Client: The target is a globin domain-containing protein from Mesangiospermae.

Target sequence: MENSEGGAQAIAFGEEQEALVVNSWNVMKQHAADTALSFFLKIFEIAPSATQLFSFLRDADVPLDKNPKLKAHAMAVFTMACESAAQLRKTGKVAVREITLKKLGATHINSGVIDEHFEVVKFALLETIKDAVPEMWCPEMKDAWGQAYDHLAAAIKEEMKLLSTRV

Starting nanobody, numbered sequentially along the chain: QVQLQESGGGLVQPGGSLRLSCAASGSSFSDQSFGWYRQVPGKERELVATISKYGFQEFADSARGRFTISRGNAKNTVYLQMNNLKPEDTAVYYCWSLDTSDSFLLTWGQGTQVTVSS

Here is the predicted structure of the unmutated complex.
């Protein structure tokens, strides 16, 4: 039953998965800032320690949902993640520049991010997409976005490992 | 507005236990996520533990296995049970909350001193 080859495929991302991600991302782009903010707020509801990873949130005098720095940061992060997912098939790997991955890995280590946070982020991302494009939401789309996220998370975790072992 | 009152800090010998309490008022308790951070003078606050409004829990590596966090909904209070305390656990412990009911407002308590010393 099992066909064991010399290497495991990093991701099985066919034309159908690509279309699901690309088409849903094109719809979400129209409201990306609000969607990105919702994504971060869901993360904070599940893993509230994440609020303390950002210096501009530590002594917040402004509610998080009205914080312009959070909204701008969320937009940048969400857009990067979604663009990476949309381009995954073309390269078979995360289409994020190496310098960006190194900065992400370093930021995650310096902030004390742990593996459980990656699972919270995955859940929050999928729930955000479900809420943003409910008419397109289906098990196949959930799987496609989940796989794309898993590749991005693995790339970030790999950079975190490399930085830890250098010391 | 959410108000937080910590209690339960004090002096304890290595290996001992303390239970910190954080009483919350001024907003719906069930819509809040809570946490405990600690600060040694001259250092930044660091995570100890959190508990989300859904019951999801987070622990720093230094606390995992020794500390537990819980919420007593009937008393609107969050507890940090600290067992097998070590001198490196000496710090000011801060309760904080994230009120998710309306505006995602963060609130910090004033802190309670924990000193682990022989």
């Amino acid at each position: 039953m099992e066909n064991s080859e010399g290497g495991a495929q990093a991701i099985a991302f066919g034309e159908e998965q690509e279309a699901l991600v690309v088409n849903s991302w094109n719809v979400m782009k129209q409201h990306a800032a609000d969607t990105a903010l919702s994504f971060f707020l869901k993360i904070f509801e599940i893993a509230p320690s994440a609020t303390q990873l950002f210096s501009f949130l530590r002594d917040a005098d402004v509610p998080l949902d009205k914080n312009p720095k959070l909204k701008a940061h969320a937009m940048a992060v969400f857009t990067m993640a979604c663009e990476s997912a949309a381009q995954l098939r073309k390269t078979g790997k995360v289409a994020v520049r190496e310098i960006t991955l190194k900065k992400l890995g370093a930021t995650h280590i310096n902030s004390g991010v742990i593996d459980e946070h990656f699972e919270v982020v995955k859940f929050a991302l999928l729930e955000t997409i479900k809420d943003a494009v409910p008419e397109m939401w289906c098990p196949e789309m959930k799987d496609a976005w989940g796989q794309a996220y898993d590749h991005l998370a693995a790339a970030i975790k790999e950079e975190m490992k490399l930085l830890s072992t250098r010391v | 507005q959410v108000q937080l009152q910590e209690s339960g800090g004090g002096l304890v010998q290595p290996g001992g236990s303390l239970r910190l309490s954080c009483a919350a008022s001024g907003s719906s308790f069930s819509d809040q996520s809570f946490g405990w951070y600690r600060q040694v003078p001259g250092k930044e606050r660091e995570l100890v533990a959190t508990i989300s409004k859904y019951g999801f829990q987070e622990f720093a590596d230094s606390a995992r296995g020794r500390f537990t966090i819980s919420r007593g909904n009937a008393k609107n209070t969050v507890y940090l049970q600290m067992n097998n305390l070590k001198p490196e656990d000496t710090a000011v412990y801060y309760c904080w909350s994230l009120d998710t009911s309306d505006s995602f407002l963060l609130t910090w308590g004033q802190g309670t001193q924990v000193t682990v010393s022989s």

Consultant: All structures and binding effects here are computed rather than measured, and may be mistaken.

Client: The first design combines Tyr54→Lys, Phe56→Trp and Leu105→Pro. In the binder's CDR2, Tyr54 rests against target Glu45 and Ile46, and Phe56 against target Ile46 and Val120. In CDR3, Leu105 touches target Pro63. What's the likely effect?

Consultant: Likely a large loss in binding, so the starting design remains the current lead. The variant has no reliable predicted placement on the target, and the loss can't be assigned to any one edit.

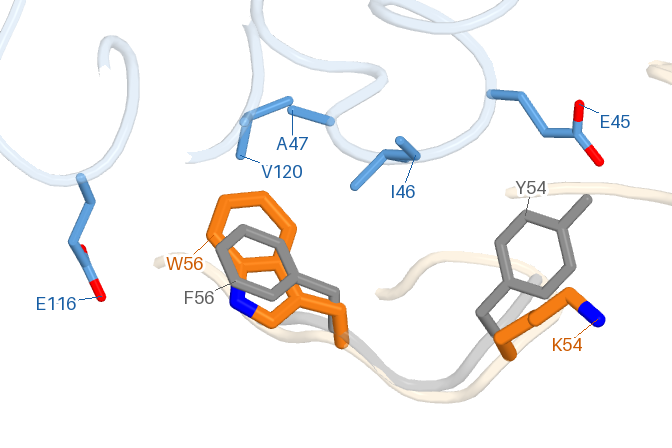
Phe56→Trp and Tyr54→Lys near target Glu45, Ile46 and Val120, with old side chains gray, new ones orange and target residues blue. In every panel, a dashed line is a polar contact in that particular model; some don't hold up in repeat predictions, and the text doesn't count them.

Client: Binder Leu98, in CDR3, lies against target Phe44. Suppose Leu98→Pro were introduced. What would happen to binding?

Consultant: It would probably weaken sharply. Proline has less reach than leucine and restricts the backbone, so it may both lose the nonpolar contact and distort the loop.

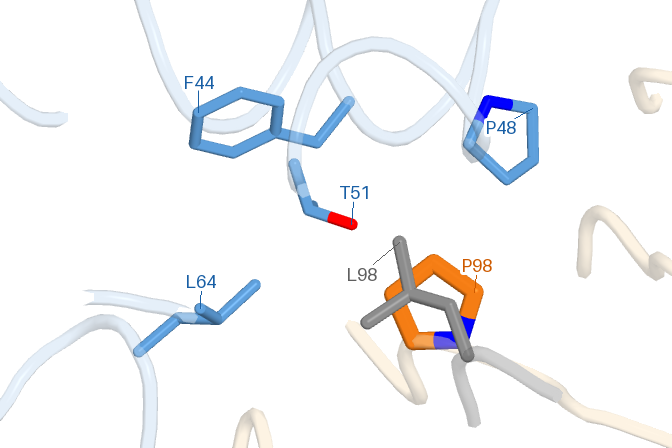
Leu98→Pro beside target Phe44, Pro48 and Thr51.

Client: Binder Ser52 touches target Ile46, and Leu98 meets target Phe44. Binder Glu58 touches target Ala47 and hydrogen-bonds to Ser49 and His117. Should a design with Ser52→Glu, Glu58→Asp and Leu98→Ala bind worse than the current lead?

Consultant: Yes, it is predicted to be far worse. Aspartate may fall short of glutamate's partners, alanine offers less nonpolar surface, and glutamate at 52 may crowd the interface. Any of these could contribute.

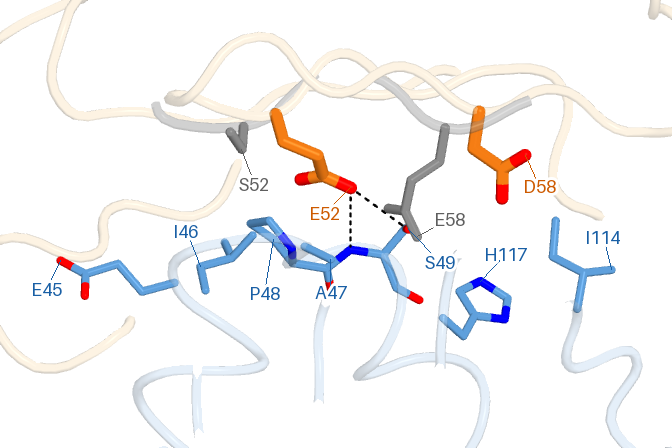
Glu58→Asp and Ser52→Glu near target Ile46, Ser49 and His117.

Client: Binder Ser103, in CDR3, sits against target Pro63. Claim: Ser103→Tyr makes a better binder. Agree or disagree?

Consultant: Disagree; it is expected to bind worse. No dependable bound structure emerges, but this part of the loop may suit a small polar residue better than an aromatic ring.

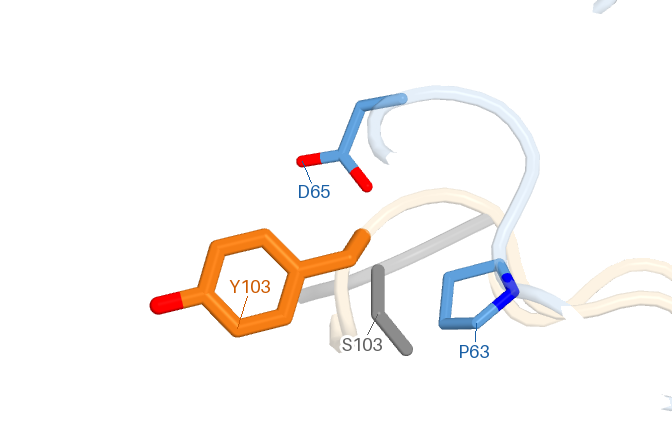
Ser103→Tyr with target Pro63 and Asp65.

Client: In CDR1, binder Ser33 touches target Pro48. How would you characterise the impact of Ser33→Ile on the bound state?

Consultant: The modelled bound state is strongly destabilised. A nonpolar side chain can pair well with a proline ring, but there may be too little room here for isoleucine.

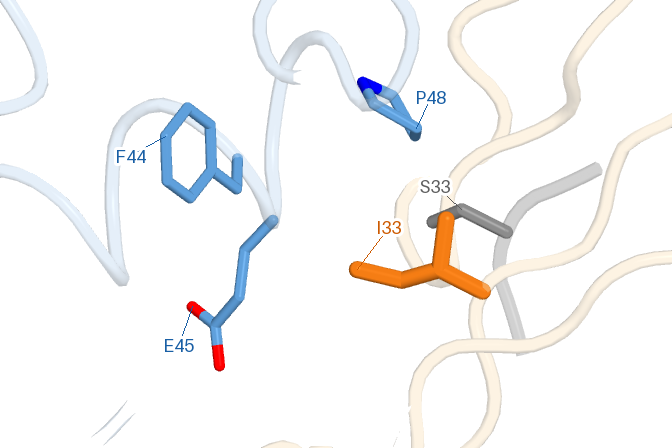
Ser33→Ile near target Phe44, Glu45 and Pro48.

Client: Binder Ser52 contacts target Ile46, Asp102 just grazes target Asp65, and Ser103 meets target Pro63. What's the likely effect of Ser52→Met, Asp102→Gly and Ser103→Thr together?

Consultant: Likely a large loss in binding. Bulk in place of either serine could crowd the target, and glycine could loosen CDR3, though these effects can't be separated.

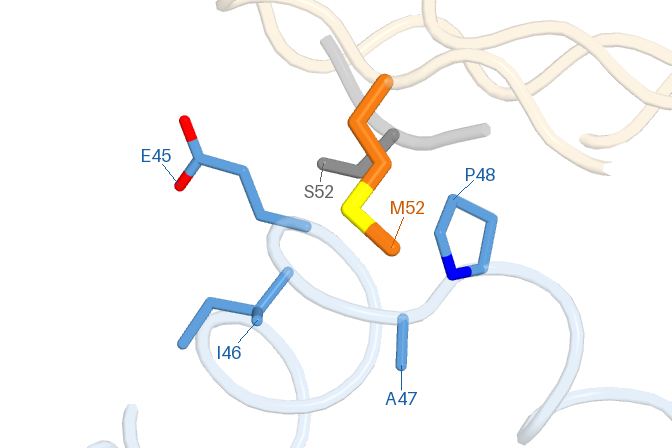
Ser52→Met beside target Glu45, Ile46 and Pro48.

Client: Binder Phe104 nestles against target Leu41, Glu45 and Leu64, and its backbone hydrogen-bonds to that of Leu64. What would happen with Phe104→Gly?

Consultant: Binding would probably become much weaker. Glycine can still make backbone hydrogen bonds, but it gives up the ring's packing and adds flexibility, which may leave CDR3 poorly anchored.

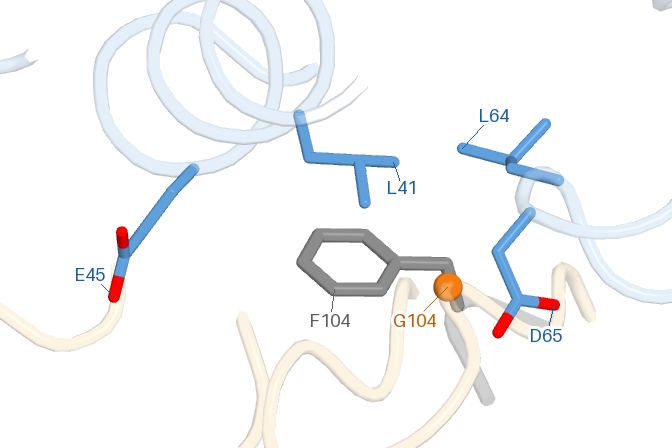
Phe104→Gly with target Leu41, Glu45 and Leu64.

Client: Back to binder Ser33, against target Pro48. We're deciding what to keep, so should the Ser33→Thr design bind worse than the current lead?

Consultant: Yes, far worse by prediction. Threonine keeps the hydroxyl and adds only a methyl group. Like isoleucine, it branches close to the backbone, so both results suggest a tight space.

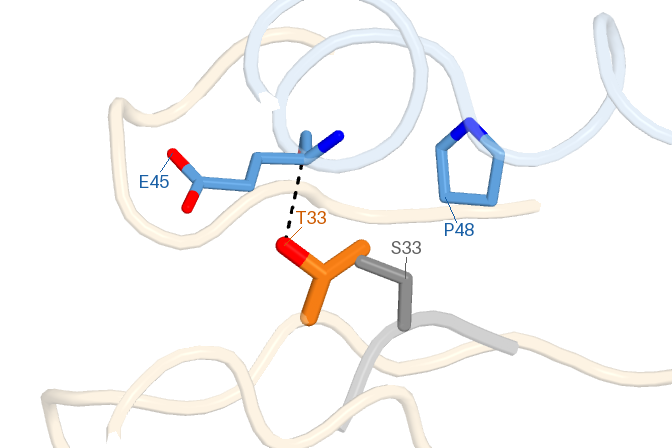
Ser33→Thr near target Glu45 and Pro48.

Client: Claim: Ser103→Leu, replacing the binder serine that touches target Pro63, improves on the current lead. Agree or disagree?

Consultant: Disagree; predicted binding is far worse. Serine again seems preferred, although the contacts don't explain why leucine costs more than the larger tyrosine.

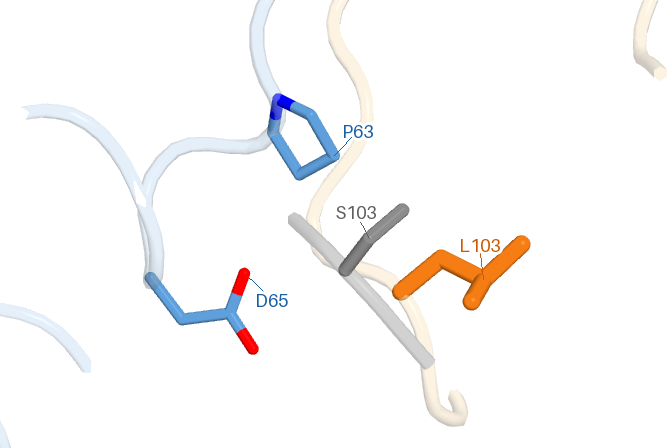
Ser103→Leu beside target Pro63 and Asp65.

Client: Binder Lys53, in CDR2, lies against target Glu45 and forms a salt bridge with it. How does Lys53→His affect the bound state?

Consultant: The computed bound state is greatly destabilised. Histidine is shorter and mostly uncharged at neutral pH, so it probably can't maintain that salt bridge.

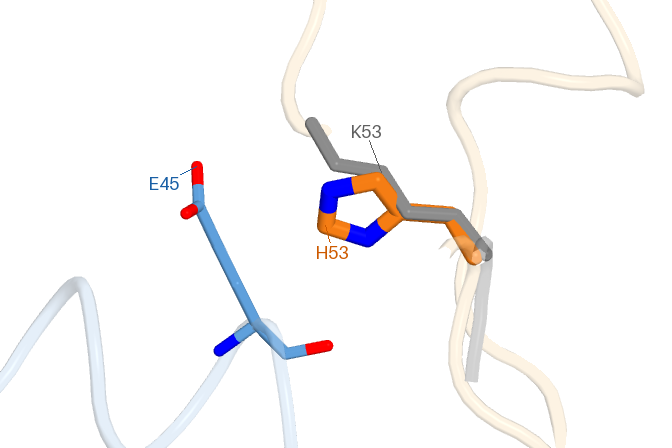
Lys53→His laid onto the earlier design's pose, with target Glu45.

Client: What's the likely effect of Leu98→Gln, at the binder leucine next to target Phe44?

Consultant: Likely a large loss in binding, so we still keep the starting design. Glutamine is roughly leucine's size but polar, which suggests that this site needs nonpolar character as well as reach.

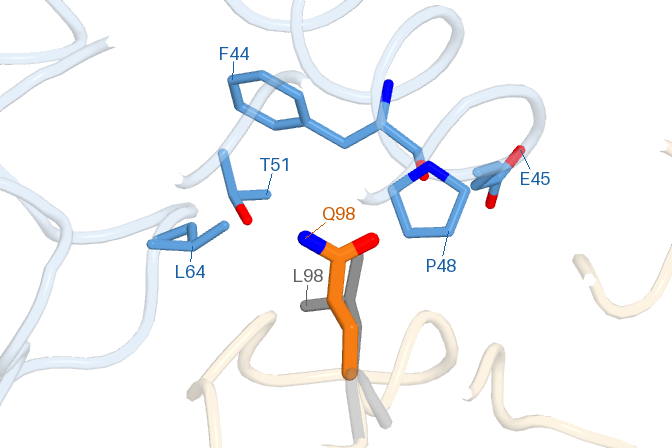
Leu98→Gln laid onto the earlier design's pose, near target Phe44, Pro48 and Thr51.

Client: Binder Phe56 touches target Ile46 and Val120, Leu105 touches target Pro63, and Leu106 touches target Thr51. Suppose Phe56→Trp, Leu105→Pro and Leu106→Asn were introduced. What would happen to binding?

Consultant: It would likely improve greatly. This design becomes the current lead, and all three edits carry forward. Trp56 rests on target Ile46, and Pro105 meets target Ala60 and Leu64. Asn106 hydrogen-bonds to target Gln52 and the backbone of Leu57.

Other contacts shift too. Binder Ser52 gains a hydrogen bond to the backbone of target Glu45, Trp96 reaches target Gln52, and Leu98 trades target Phe44 for Pro48. Binder Thr100 leaves target Glu45, and Phe104 leaves target Leu41. Proline may stiffen CDR3 while asparagine fastens it in a new position, but this comparison alone can't divide the credit.

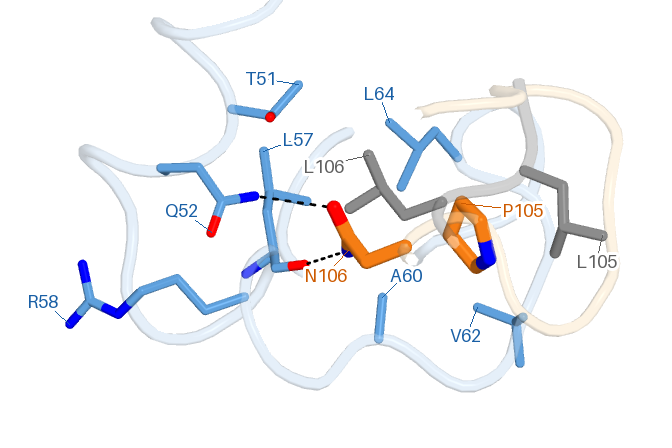
Leu106→Asn and Leu105→Pro near target Gln52, Leu57, Ala60 and Leu64.

Client: In the current lead, binder Tyr54 leans on target Glu45. Should the Tyr54→Gln design bind worse?

Consultant: Yes, it should bind far worse, and it has no trustworthy predicted placement. Neutral glutamine may give up the ring's packing without offering enough attraction to the glutamate in return.

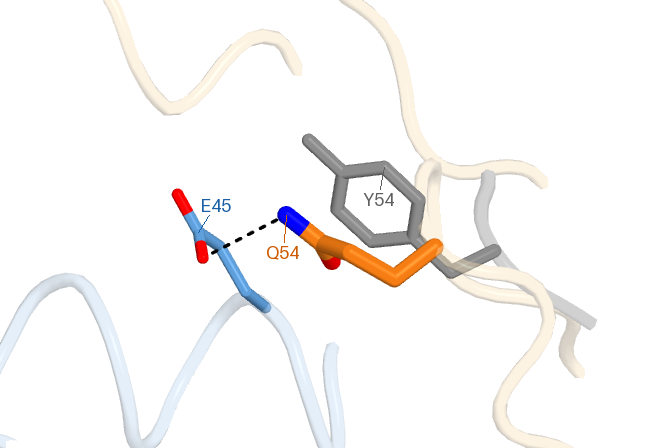
Tyr54→Gln beside target Glu45.

Client: Binder Trp56 contacts target Ile46, and Leu98 contacts target Pro48 and Thr51. Binder Thr100 touches target Leu64, with a hydrogen bond between their backbones. Claim: Trp56→Leu, Leu98→Arg and Thr100→Asp together make a better binder. Agree or disagree?

Consultant: Disagree; the design is predicted to bind far worse. It shrinks an aromatic side chain and puts charges against largely nonpolar surfaces, where shedding water is costly. Either could hurt, and no edit is isolated.

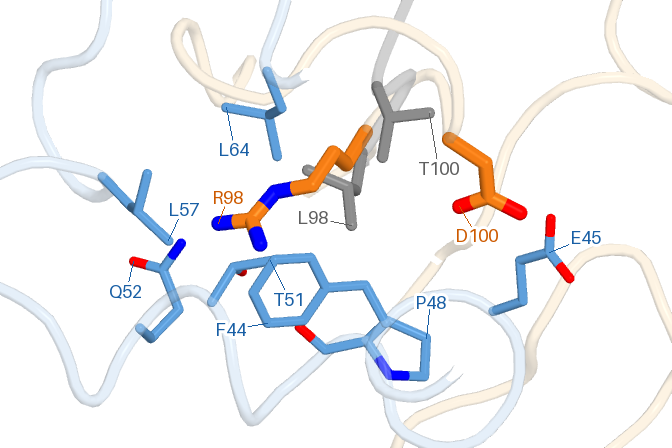
Thr100→Asp and Leu98→Arg laid onto the earlier design's pose, near target Pro48, Thr51 and Leu64.

Client: Take binder Tyr54 again, against target Glu45. How would you characterise the impact of Tyr54→Lys on the bound state?

Consultant: The modelled bound state is stabilised, and this becomes the current lead. Lys54 still lies against target Glu45. Its positive charge may supply an attraction that glutamine lacks, although no salt bridge is predicted.

This design differs from the very first variant only by Leu106→Asn. With Lys54, Trp56 and Pro105 present, that edit therefore separates a large predicted loss from a large predicted gain over the start.

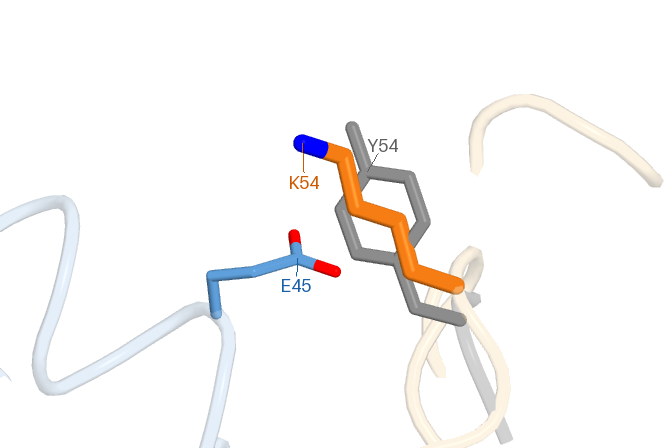
Tyr54→Lys beside target Glu45.

Client: Binder Ser33 touches target Pro48, and Lys54 touches target Glu45. Binder Glu58 meets target Ala47 and hydrogen-bonds to the side chain and backbone of Ser49. What's the likely effect of Ser33→Asp, Lys54→Val and Glu58→Gly?

Consultant: Likely a large loss in binding. Glycine can't replace glutamate's side-chain hydrogen bonds, valine removes a positive charge beside an acid, and aspartate brings charge into an apparently tight spot. Their separate costs are unknown.

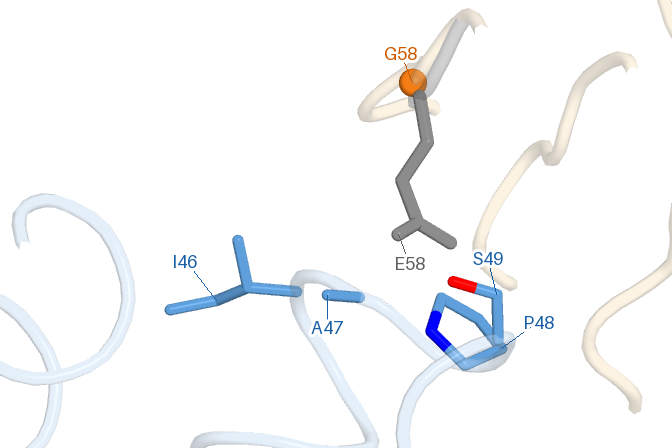
Glu58→Gly laid onto the earlier design's pose, near target Ala47 and Ser49.

Client: Binder Lys53 now has no consistent target contact, Leu98 sits on target Pro48 and Thr51, and Asp102 only brushes target Val62 and Pro63. What would happen with Lys53→Glu, Leu98→Gly and Asp102→Tyr?

Consultant: Binding would probably weaken greatly, so the current lead stays. Glycine at 98 could leave a cavity, but the charge reversal or the added ring may also matter.

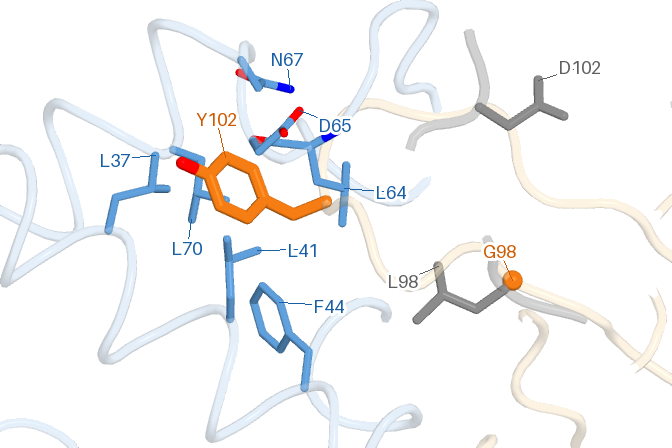
Asp102→Tyr and Leu98→Gly laid onto the earlier design's pose, near target Phe44, Leu64 and Asp65.

Client: Which design is best overall?

Consultant: The one carrying Tyr54→Lys, Phe56→Trp, Leu105→Pro and Leu106→Asn. It is predicted to bind far better than the start, with moderate confidence in the modelled interface.

Final sequence: QVQLQESGGGLVQPGGSLRLSCAASGSSFSDQSFGWYRQVPGKERELVATISKKGWQEFADSARGRFTISRGNAKNTVYLQMNNLKPEDTAVYYCWSLDTSDSFPNTWGQGTQVTVSS

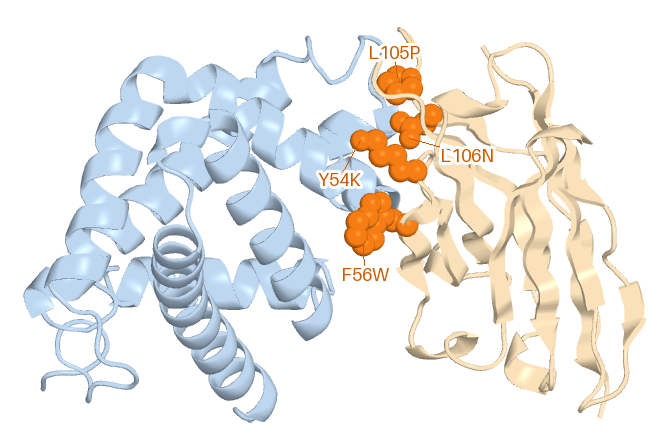
The whole final complex, with the target pale blue, the binder pale orange and side chains that differ from the start as orange spheres.

Client: What does this target want from a binder?

Consultant: The predictions favor a close fit around target Pro48, made by small binder residues at Ser33, Thr50 and Ser52 and nonpolar ones at Trp96 and Leu98. Nearby, they favor lysine at binder position 54 against target Glu45. Binder Trp56 covers target Ile46 and Phe123, and Glu58 hydrogen-bonds to target Ser49, though neither position is tested alone.

In CDR3, they favor the polar amide of Asn106, which bonds to target Gln52 and the backbones of Leu57 and Arg58, alongside binder Pro105 against target Ala60 and Leu64. Binder Thr100 and Ser103 pair backbone to backbone with target Leu64 and Val62 respectively, and Phe104 rests on target Asp61.

On the binder, they disfavor branching at 33, proline or glutamine at 98, bulk at 103, glycine at 104, histidine at 53 and glutamine at 54. Most of those warnings come from the starting interface, so they may carry different weight once the contacts shift.